# Shaping a nanobody against YhbY

A phenylalanine on a strand of YhbY, a bacterial RNA-binding protein involved in ribosome assembly, supplies the largest hydrophobic ring in this binding site. Around it lie loops and a helix bearing an aspartate and a histidine.

Target sequence: MLTTKQTVKLRSMAMNLKDIFQVGKEGLSHNIIKGIRDAIEAHELVKISVLKTVETPIKEIALDIASQTNSQLVQIIGRNIVLYRASKKRIIKF

Starting nanobody sequence: QVQLQESGGGLVQAGGSLRLSCAASGSISSPDSRGWYRQAPGKQREFVAISFKKSIYYAGSVKGRFTISRDNAKNTVYLQMNSLEPEDTAVYYCNVRKGVKQYWGQGTQVTVSA

Computed backbone of the complex, before any changes:
Amino acid sequence: MLTTKQTVKLRSMAMNLKDIFQVGKEGLSHNIIKGIRDAIEAHELVKISVLKTVETPIKEIALDIASQTNSQLVQIIGRNIVLYRASKKRIIKF
Amino acid sequence: QVQLQESGGGLVQAGGSLRLSCAASGSISSPDSRGWYRQAPGKQREFVAISFKKSIYYAGSVKGRFTISRDNAKNTVYLQMNSLEPEDTAVYYCNVRKGVKQYWGQGTQVTVSA
Repeated sequence: MLTTKQTVKLRSMAMNLKDIFQVGKEGLSHNIIKGIRDAIEAHELVKISVLKTVETPIKEIALDIASQTNSQLVQIIGRNIVLYRASKKRIIKF
Repeated sequence: QVQLQESGGGLVQAGGSLRLSCAASGSISSPDSRGWYRQAPGKQREFVAISFKKSIYYAGSVKGRFTISRDNAKNTVYLQMNSLEPEDTAVYYCNVRKGVKQYWGQGTQVTVSA
């Protein structure tokens, strides 16, 4: 569980990240979930965008992705979703 | 400071092939990912291909036609683009990420004529 200070730090770091994947009309396929999971393992902090053509509410998609990738939802900014999970490499230090 | 240099773009007829290269200058020890993105005029930048240490992912629109690869000795990542279509016309950008740091190239133009 992230503390408030940890969350603030992660949000600051995420401001300059570009989204690594785009979720479209096909939704959360097995392939994109696996890709997001690998990205989180490699980077710990990632940004995902959800295309405007997707009608599912952004918060519902964000919680679904976080659940399927075993990650924490750090922030939703418009149609961008920021996810975090610590790895054994401890890339991000608090 | 790391600089990425893309090359291999150009004009090609539909059905043709191009091979993009992205060479990194400077020191990035063991990048976590290497990837290709593209941006067509008037559209947002989109994902094309990304290589993690043990896995590779492609956008659905290019899967089966494009192949990402790398030569670690030359610190270079490649994108082999086959069966090109006019819809592949875009500026292609190389991306390398280590930890929270991202590095982007300046882009190379690919134009596919009918």

Residues are numbered sequentially along each chain, without an antibody numbering scheme. All structures here are modeled, so every contact and binding effect is a prediction rather than a measurement. Each mutant is built on and compared with the baseline, the best design up to that point.

## 1. S33L

S33L is predicted to destabilize the complex severely. In the baseline, CDR1 residue Ser33 hydrogen-bonds to the target's His43. Leucine is bulkier and cannot make that bond, and either difference could matter. The mutant has no reliable placement on the target, so the baseline stands.

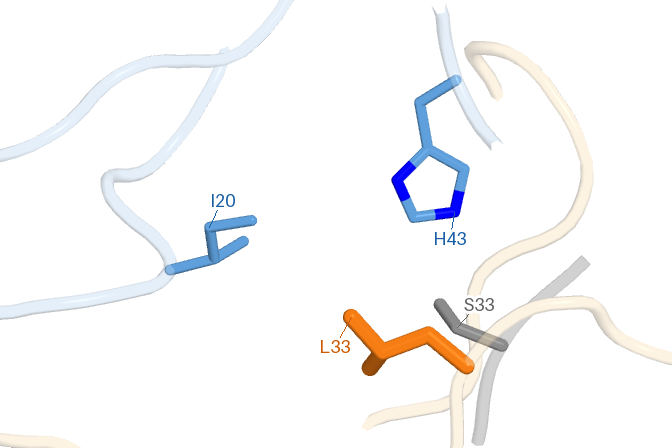
S33L near target Ile20 and His43, with the old side chain gray, the new one orange and target residues blue. Here and below, any dashes link polar atoms that lie close in one sampled model; the text follows the consensus of the predictions, so the two can differ.

## 2. S33R

S33R is predicted to diminish binding sharply and is dropped. Arginine can donate hydrogen bonds, but its long, charged side chain is probably a poor substitute for a short hydroxyl beside target His43. No dependable binding mode emerges.

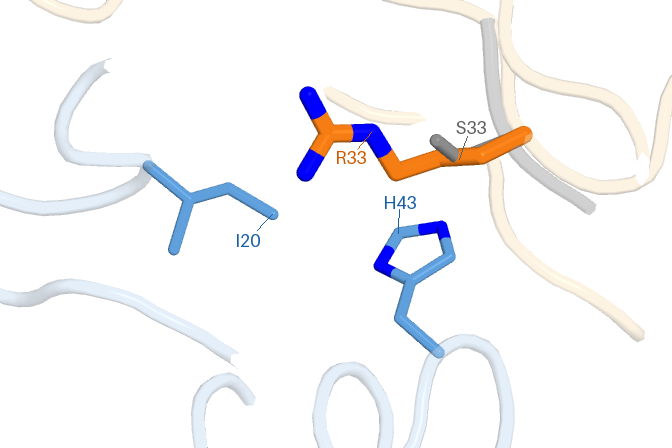
S33R overlaid on the baseline pose, near target Ile20 and His43.

## 3. G99F and Q102Y

Together, G99F and Q102Y in CDR3 are predicted to destabilize the complex greatly. Gly99 only grazes target His43 and Ile91, while Gln102 rests against Leu17 and hydrogen-bonds to the Lys18 backbone. Two added rings may crowd this loop, but the mutant's position is uncertain and their effects cannot be separated. Neither is kept.

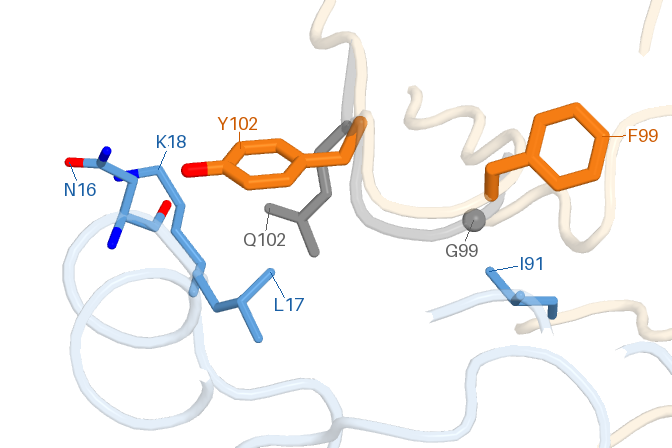
G99F and Q102Y overlaid on the baseline pose, near target Asn16, Leu17, Lys18 and Ile91.

## 4. F52M

A steep fall in binding is predicted for F52M, which is discarded. Phe52 in CDR2 lies against target Ile20, Asp38, Ala39 and Ala42. Methionine remains hydrophobic, yet yields no convincing pose. Its flexible, unbranched chain may define the packing surface less well.

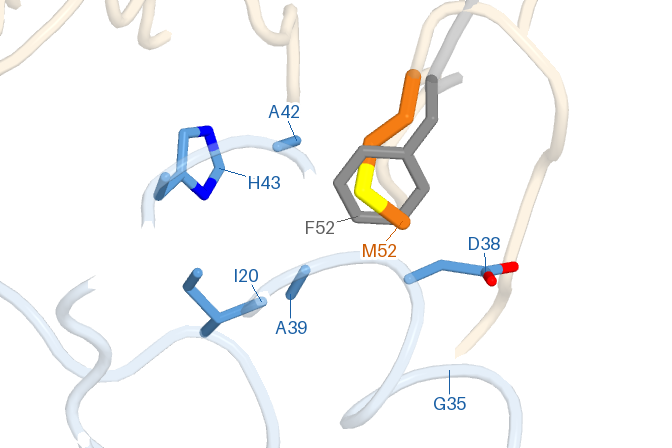
F52M among target Ile20, Gly35, Asp38, Ala39, Ala42 and His43.

## 5. D32N and R97K

The pair D32N and R97K is predicted to diminish binding drastically. Asp32 in CDR1 touches target His43 and forms a salt bridge with Lys89. Arg97 in CDR3 also touches His43 and hydrogen-bonds to the Leu45 backbone. Asparagine gives up the charge and lysine the flat guanidinium group, and either loss might explain the unsettled pose. The baseline is unchanged.

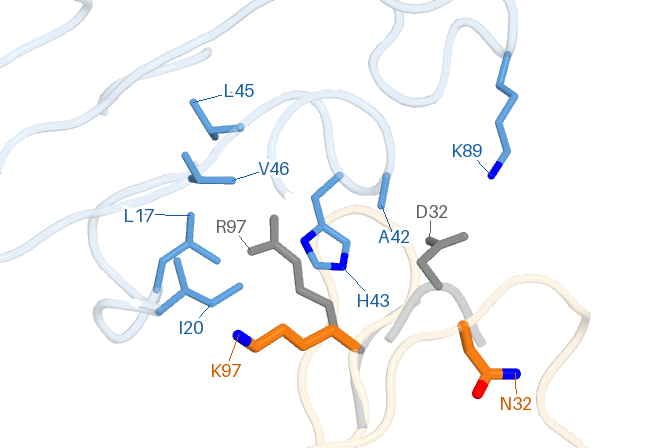
D32N and R97K overlaid on the baseline pose, with target residues including His43, Leu45 and Lys89.

## 6. K53D

K53D is predicted to destabilize the complex strongly and is rejected. Lys53 in CDR2 sits near the target's Lys89, so reversing its charge could in principle turn repulsion into attraction. Instead the nanobody has no well-defined position, a result the baseline contacts do not explain.

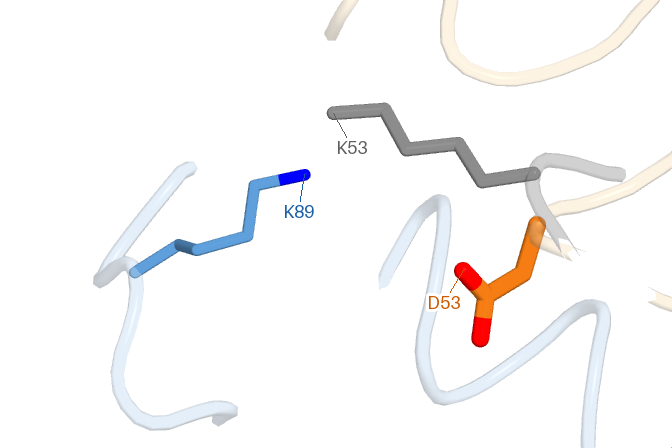
K53D overlaid on the baseline pose, with target Lys89.

## 7. I50N

With I50N, binding is predicted to diminish greatly. Ile50 in CDR2 meets target Ile20 and Phe21. A polar amide would probably shed water there without finding good hydrogen-bond partners. No trustworthy pose results, and isoleucine stays.

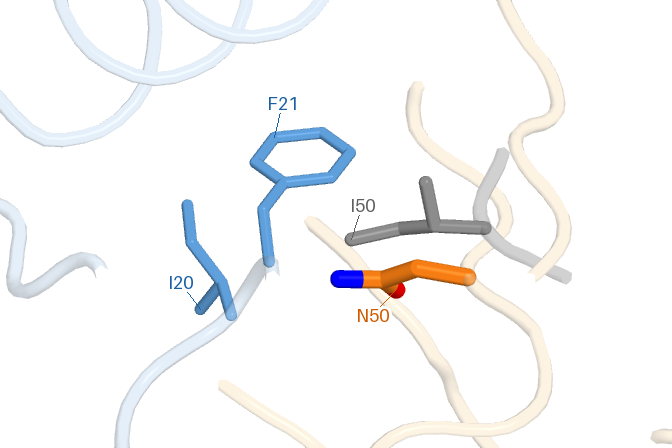
I50N beside target Ile20 and Phe21.

## 8. S33N

S33N is predicted to destabilize the complex severely, leaving its geometry unresolved and the baseline in place. Asparagine is polar and neutral like serine, but larger. Taken with leucine and arginine, this suggests that the spot beside target His43 requires a small side chain or serine's exact bonding geometry.

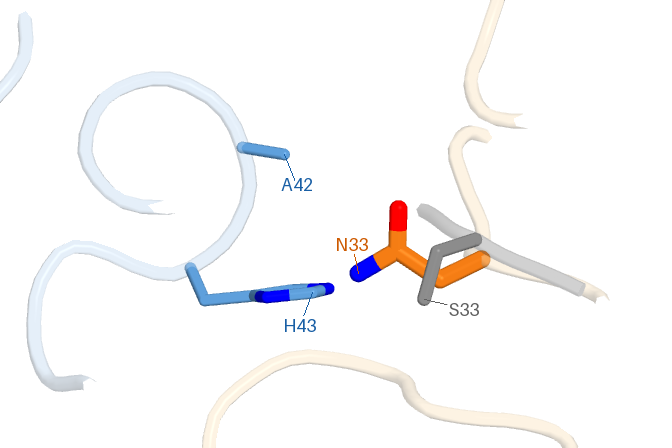
S33N overlaid on the baseline pose, near target Ala42 and His43.

## 9. Y57G

Y57G is predicted to diminish binding heavily and is set aside. Tyr57 in CDR2 covers target Lys34, Gly35 and Asp38, hydrogen-bonding to Lys34 and Asp38. Glycine removes both the ring and the hydroxyl, which plausibly explains why the mutant finds no firm placement.

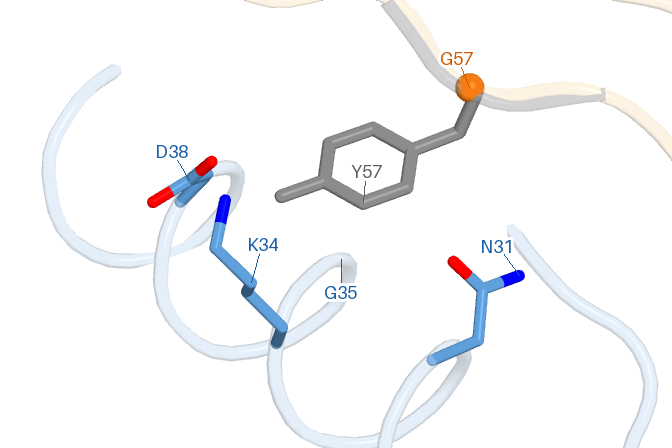
Y57G overlaid on the baseline pose, near target Asn31, Lys34, Gly35 and Asp38.

## 10. F52I

F52I is predicted to boost binding and becomes the baseline. Ile52 keeps phenylalanine's contacts with target Asp38 and Ala39, gives up Ile20 and Ala42, and reaches Phe21. Elsewhere, the nanobody's Lys53 settles against Ala42, and its Gly99 gains a backbone hydrogen bond to His43. A compact, branched side chain may seat the nanobody better than either the ring or flexible methionine.

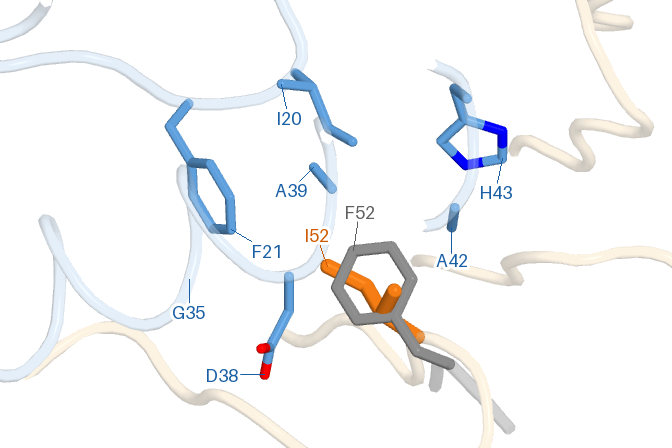
F52I with target residues including Phe21, Asp38, Ala39 and Ala42.

## 11. I50R

For I50R, the complex is predicted to be strongly destabilized, and the baseline holds. Arginine brings length and charge to a position facing target Ile20 and Phe21, and no credible pose is found. As with asparagine, polar chemistry seems ill-suited to this greasy patch.

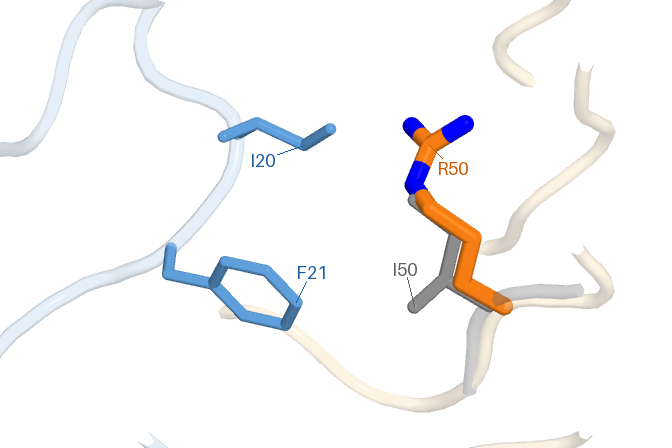
I50R overlaid on the baseline pose, beside target Ile20 and Phe21.

## 12. V100A

V100A is predicted to diminish binding, so valine is retained. Val100 in CDR3 nestles against target Met13 and Ile92, whereas alanine only brushes Met13. The nanobody's Gln102 also loses its contact with Leu17. Valine's two extra methyl groups appear to help hold this loop against the target.

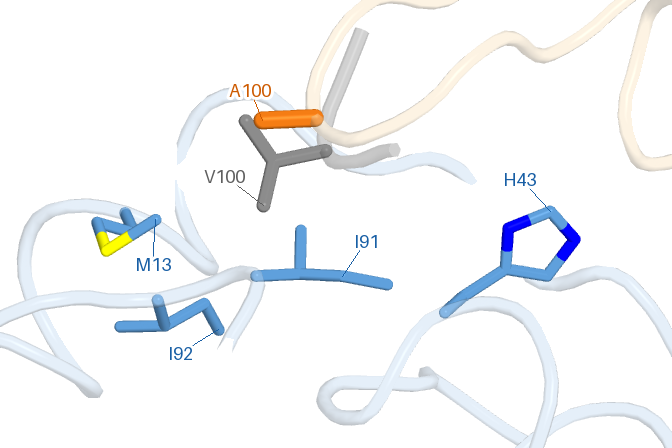
V100A near target Met13, His43, Ile91 and Ile92.

## 13. K54G and R97Y

Combined, K54G and R97Y are predicted to stabilize the complex, and both enter the baseline. Position 54 in CDR2 makes no persistent target contact before or after. Tyr97 preserves arginine's contact with His43 and its bond to the Leu45 backbone, while adding packing against Leu17 and Ile20.

Elsewhere, the nanobody gains hydrogen bonds from Arg45 to target Gln22 and from Gln102 to Lys18. Its Ile50 loses contact with Ile20, and its Ser55 loses a bond to Asp38. A ring that covers hydrophobic surface and still bonds to the backbone is a plausible explanation, but glycine may also help by changing the shape of CDR2.

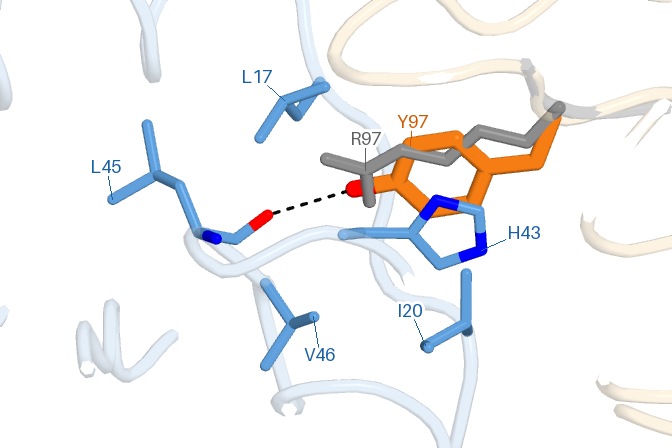
R97Y among target Leu17, Ile20, His43, Leu45 and Val46.

## 14. S33A and Y57H

S33A with Y57H is predicted to diminish binding sharply, and neither is adopted. In the baseline, Ser33 bonds to target His43, while Tyr57 contacts Phe21, Asn31, Lys34 and Gly35 and bonds to Lys34 and Asp38. The mutant binds in a different pose, with Ala33 skimming Leu63 and His57 touching and bonding to Asp64. Both substitutions remove a hydroxyl, and either could undermine the original arrangement.

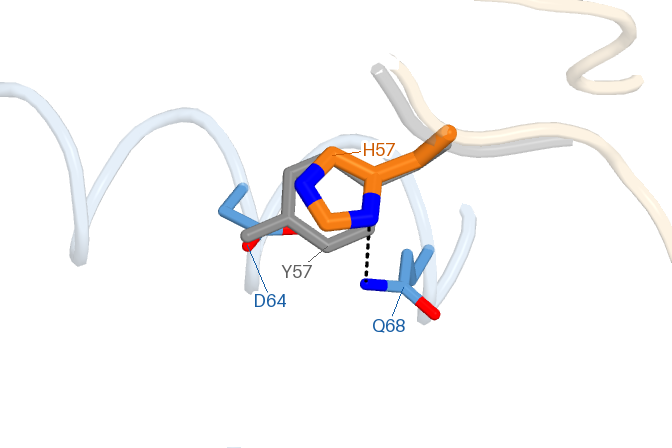
Y57H near target Asp64 and Gln68, with the old nanobody overlaid on the new pose.

## 15. S33R and Y57W

S33R and Y57W are jointly predicted to destabilize the complex greatly, with no clear pose, and are discarded. Arginine displaces the serine that bonds to target His43, and tryptophan lacks tyrosine's hydroxyl for bonding near Lys34 and Asp38. Since S33R alone was heavily penalized on the starting design, this mutant says little about tryptophan.

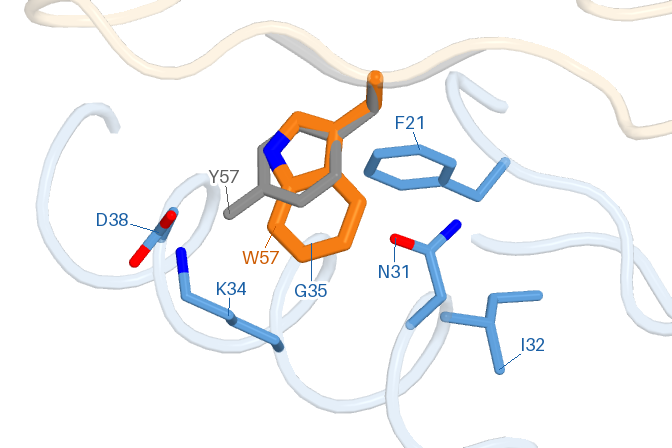
Y57W overlaid on the baseline pose, with target residues including Phe21, Lys34, Gly35 and Asp38.

## 16. P31S

P31S is predicted to boost binding and joins the baseline. Pro31 in CDR1 has no lasting target contact, and serine only lightly meets Ala42, His43 and Lys89. Packing against His43 passes from the nanobody's Asp32 to Ser33, and Arg45 loses its bond to target Gln22. These shifts do not clearly explain the gain, though removing proline's backbone constraint may let the loop settle better.

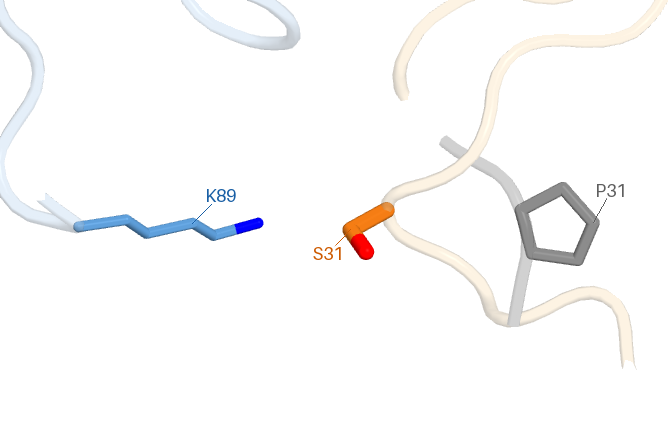
P31S near target Lys89, with the old nanobody overlaid on the new pose.

## 17. I52V and K53R

Binding is predicted to diminish with I52V and K53R, so the baseline remains. Valine, one carbon smaller, keeps target Asp38 and Ala39 but loses Phe21. Arginine extends lysine's Ala42 contact to Asp38 and Glu41.

The framework shifts too: Tyr37 trades its packing and bond at target Ile20 for packing on Lys18 and a bond to Asp19, while Arg45 exchanges packing on Lys18 for a backbone bond there. Lost hydrophobic contact may outweigh the additions, though neither substitution is tested alone.

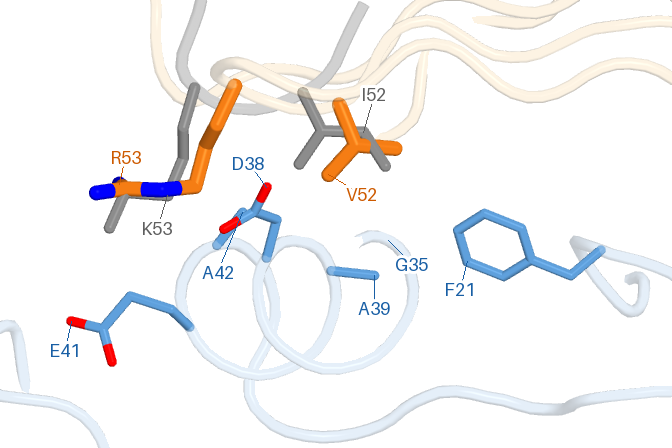
I52V and K53R with target residues including Phe21, Asp38, Glu41 and Ala42.

## 18. I52D and Y97D

I52D plus Y97D is predicted to destabilize the complex severely and is not kept. Ile52 contacts target Phe21, Asp38 and Ala39, and Tyr97 covers Leu17, Ile20 and His43. The mutant has no reliable pose, plausibly because it brings charge to both largely hydrophobic patches, including a negative charge beside Asp38.

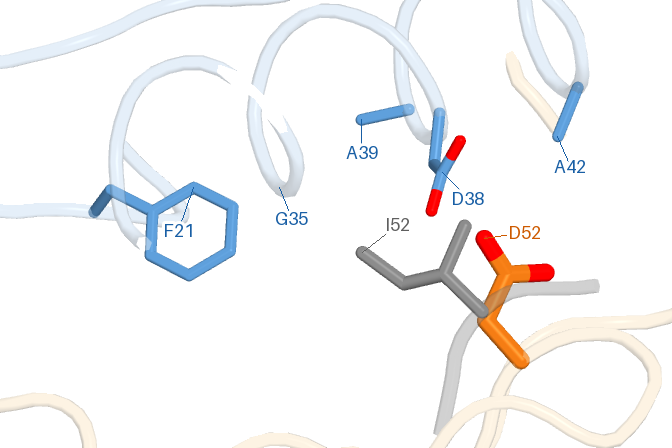
I52D overlaid on the baseline pose, near target Phe21, Gly35, Asp38, Ala39 and Ala42.

## What the predictions favor against YhbY

The best design carries P31S, F52I, K54G and R97Y. It is predicted to bind far better than the starting nanobody, with a confidently modeled interface.

Final nanobody sequence: QVQLQESGGGLVQAGGSLRLSCAASGSISSSDSRGWYRQAPGKQREFVAISIKGSIYYAGSVKGRFTISRDNAKNTVYLQMNSLEPEDTAVYYCNVYKGVKQYWGQGTQVTVSA

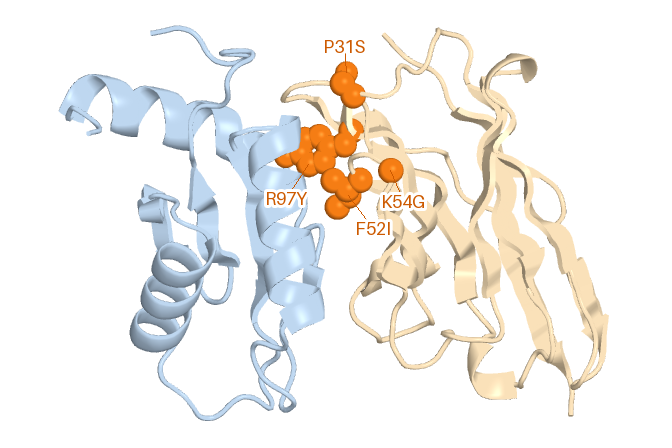
The final complex, with the target pale blue, the nanobody pale orange and side chains that differ from the start as orange spheres.

The predictions favor well-fitted hydrophobic side chains: isoleucines at nanobody positions 50 and 52 against target Phe21, and Val100 against Met13 and Ile92. They favor tyrosines where packing and hydrogen bonding coincide, with Tyr57 at the helix bearing Lys34 and Asp38, and Tyr97, introduced alongside Gly54, at Leu17, Ile20, His43 and the Leu45 backbone. Target His43 is best served by a small Ser33 and the backbone of Gly99, with serine preferred to proline at nearby position 31.

The nanobody's Tyr37, Arg45, Phe47, Gln102 and Trp104 line the target stretch from Leu17 to Gln22, largely through packing and backbone hydrogen bonds, although none is varied alone.

The changes to avoid, according to these models, are larger side chains at 33, polar or charged ones at 50, methionine at 52, aspartate at 53, and trimming 57 or 100.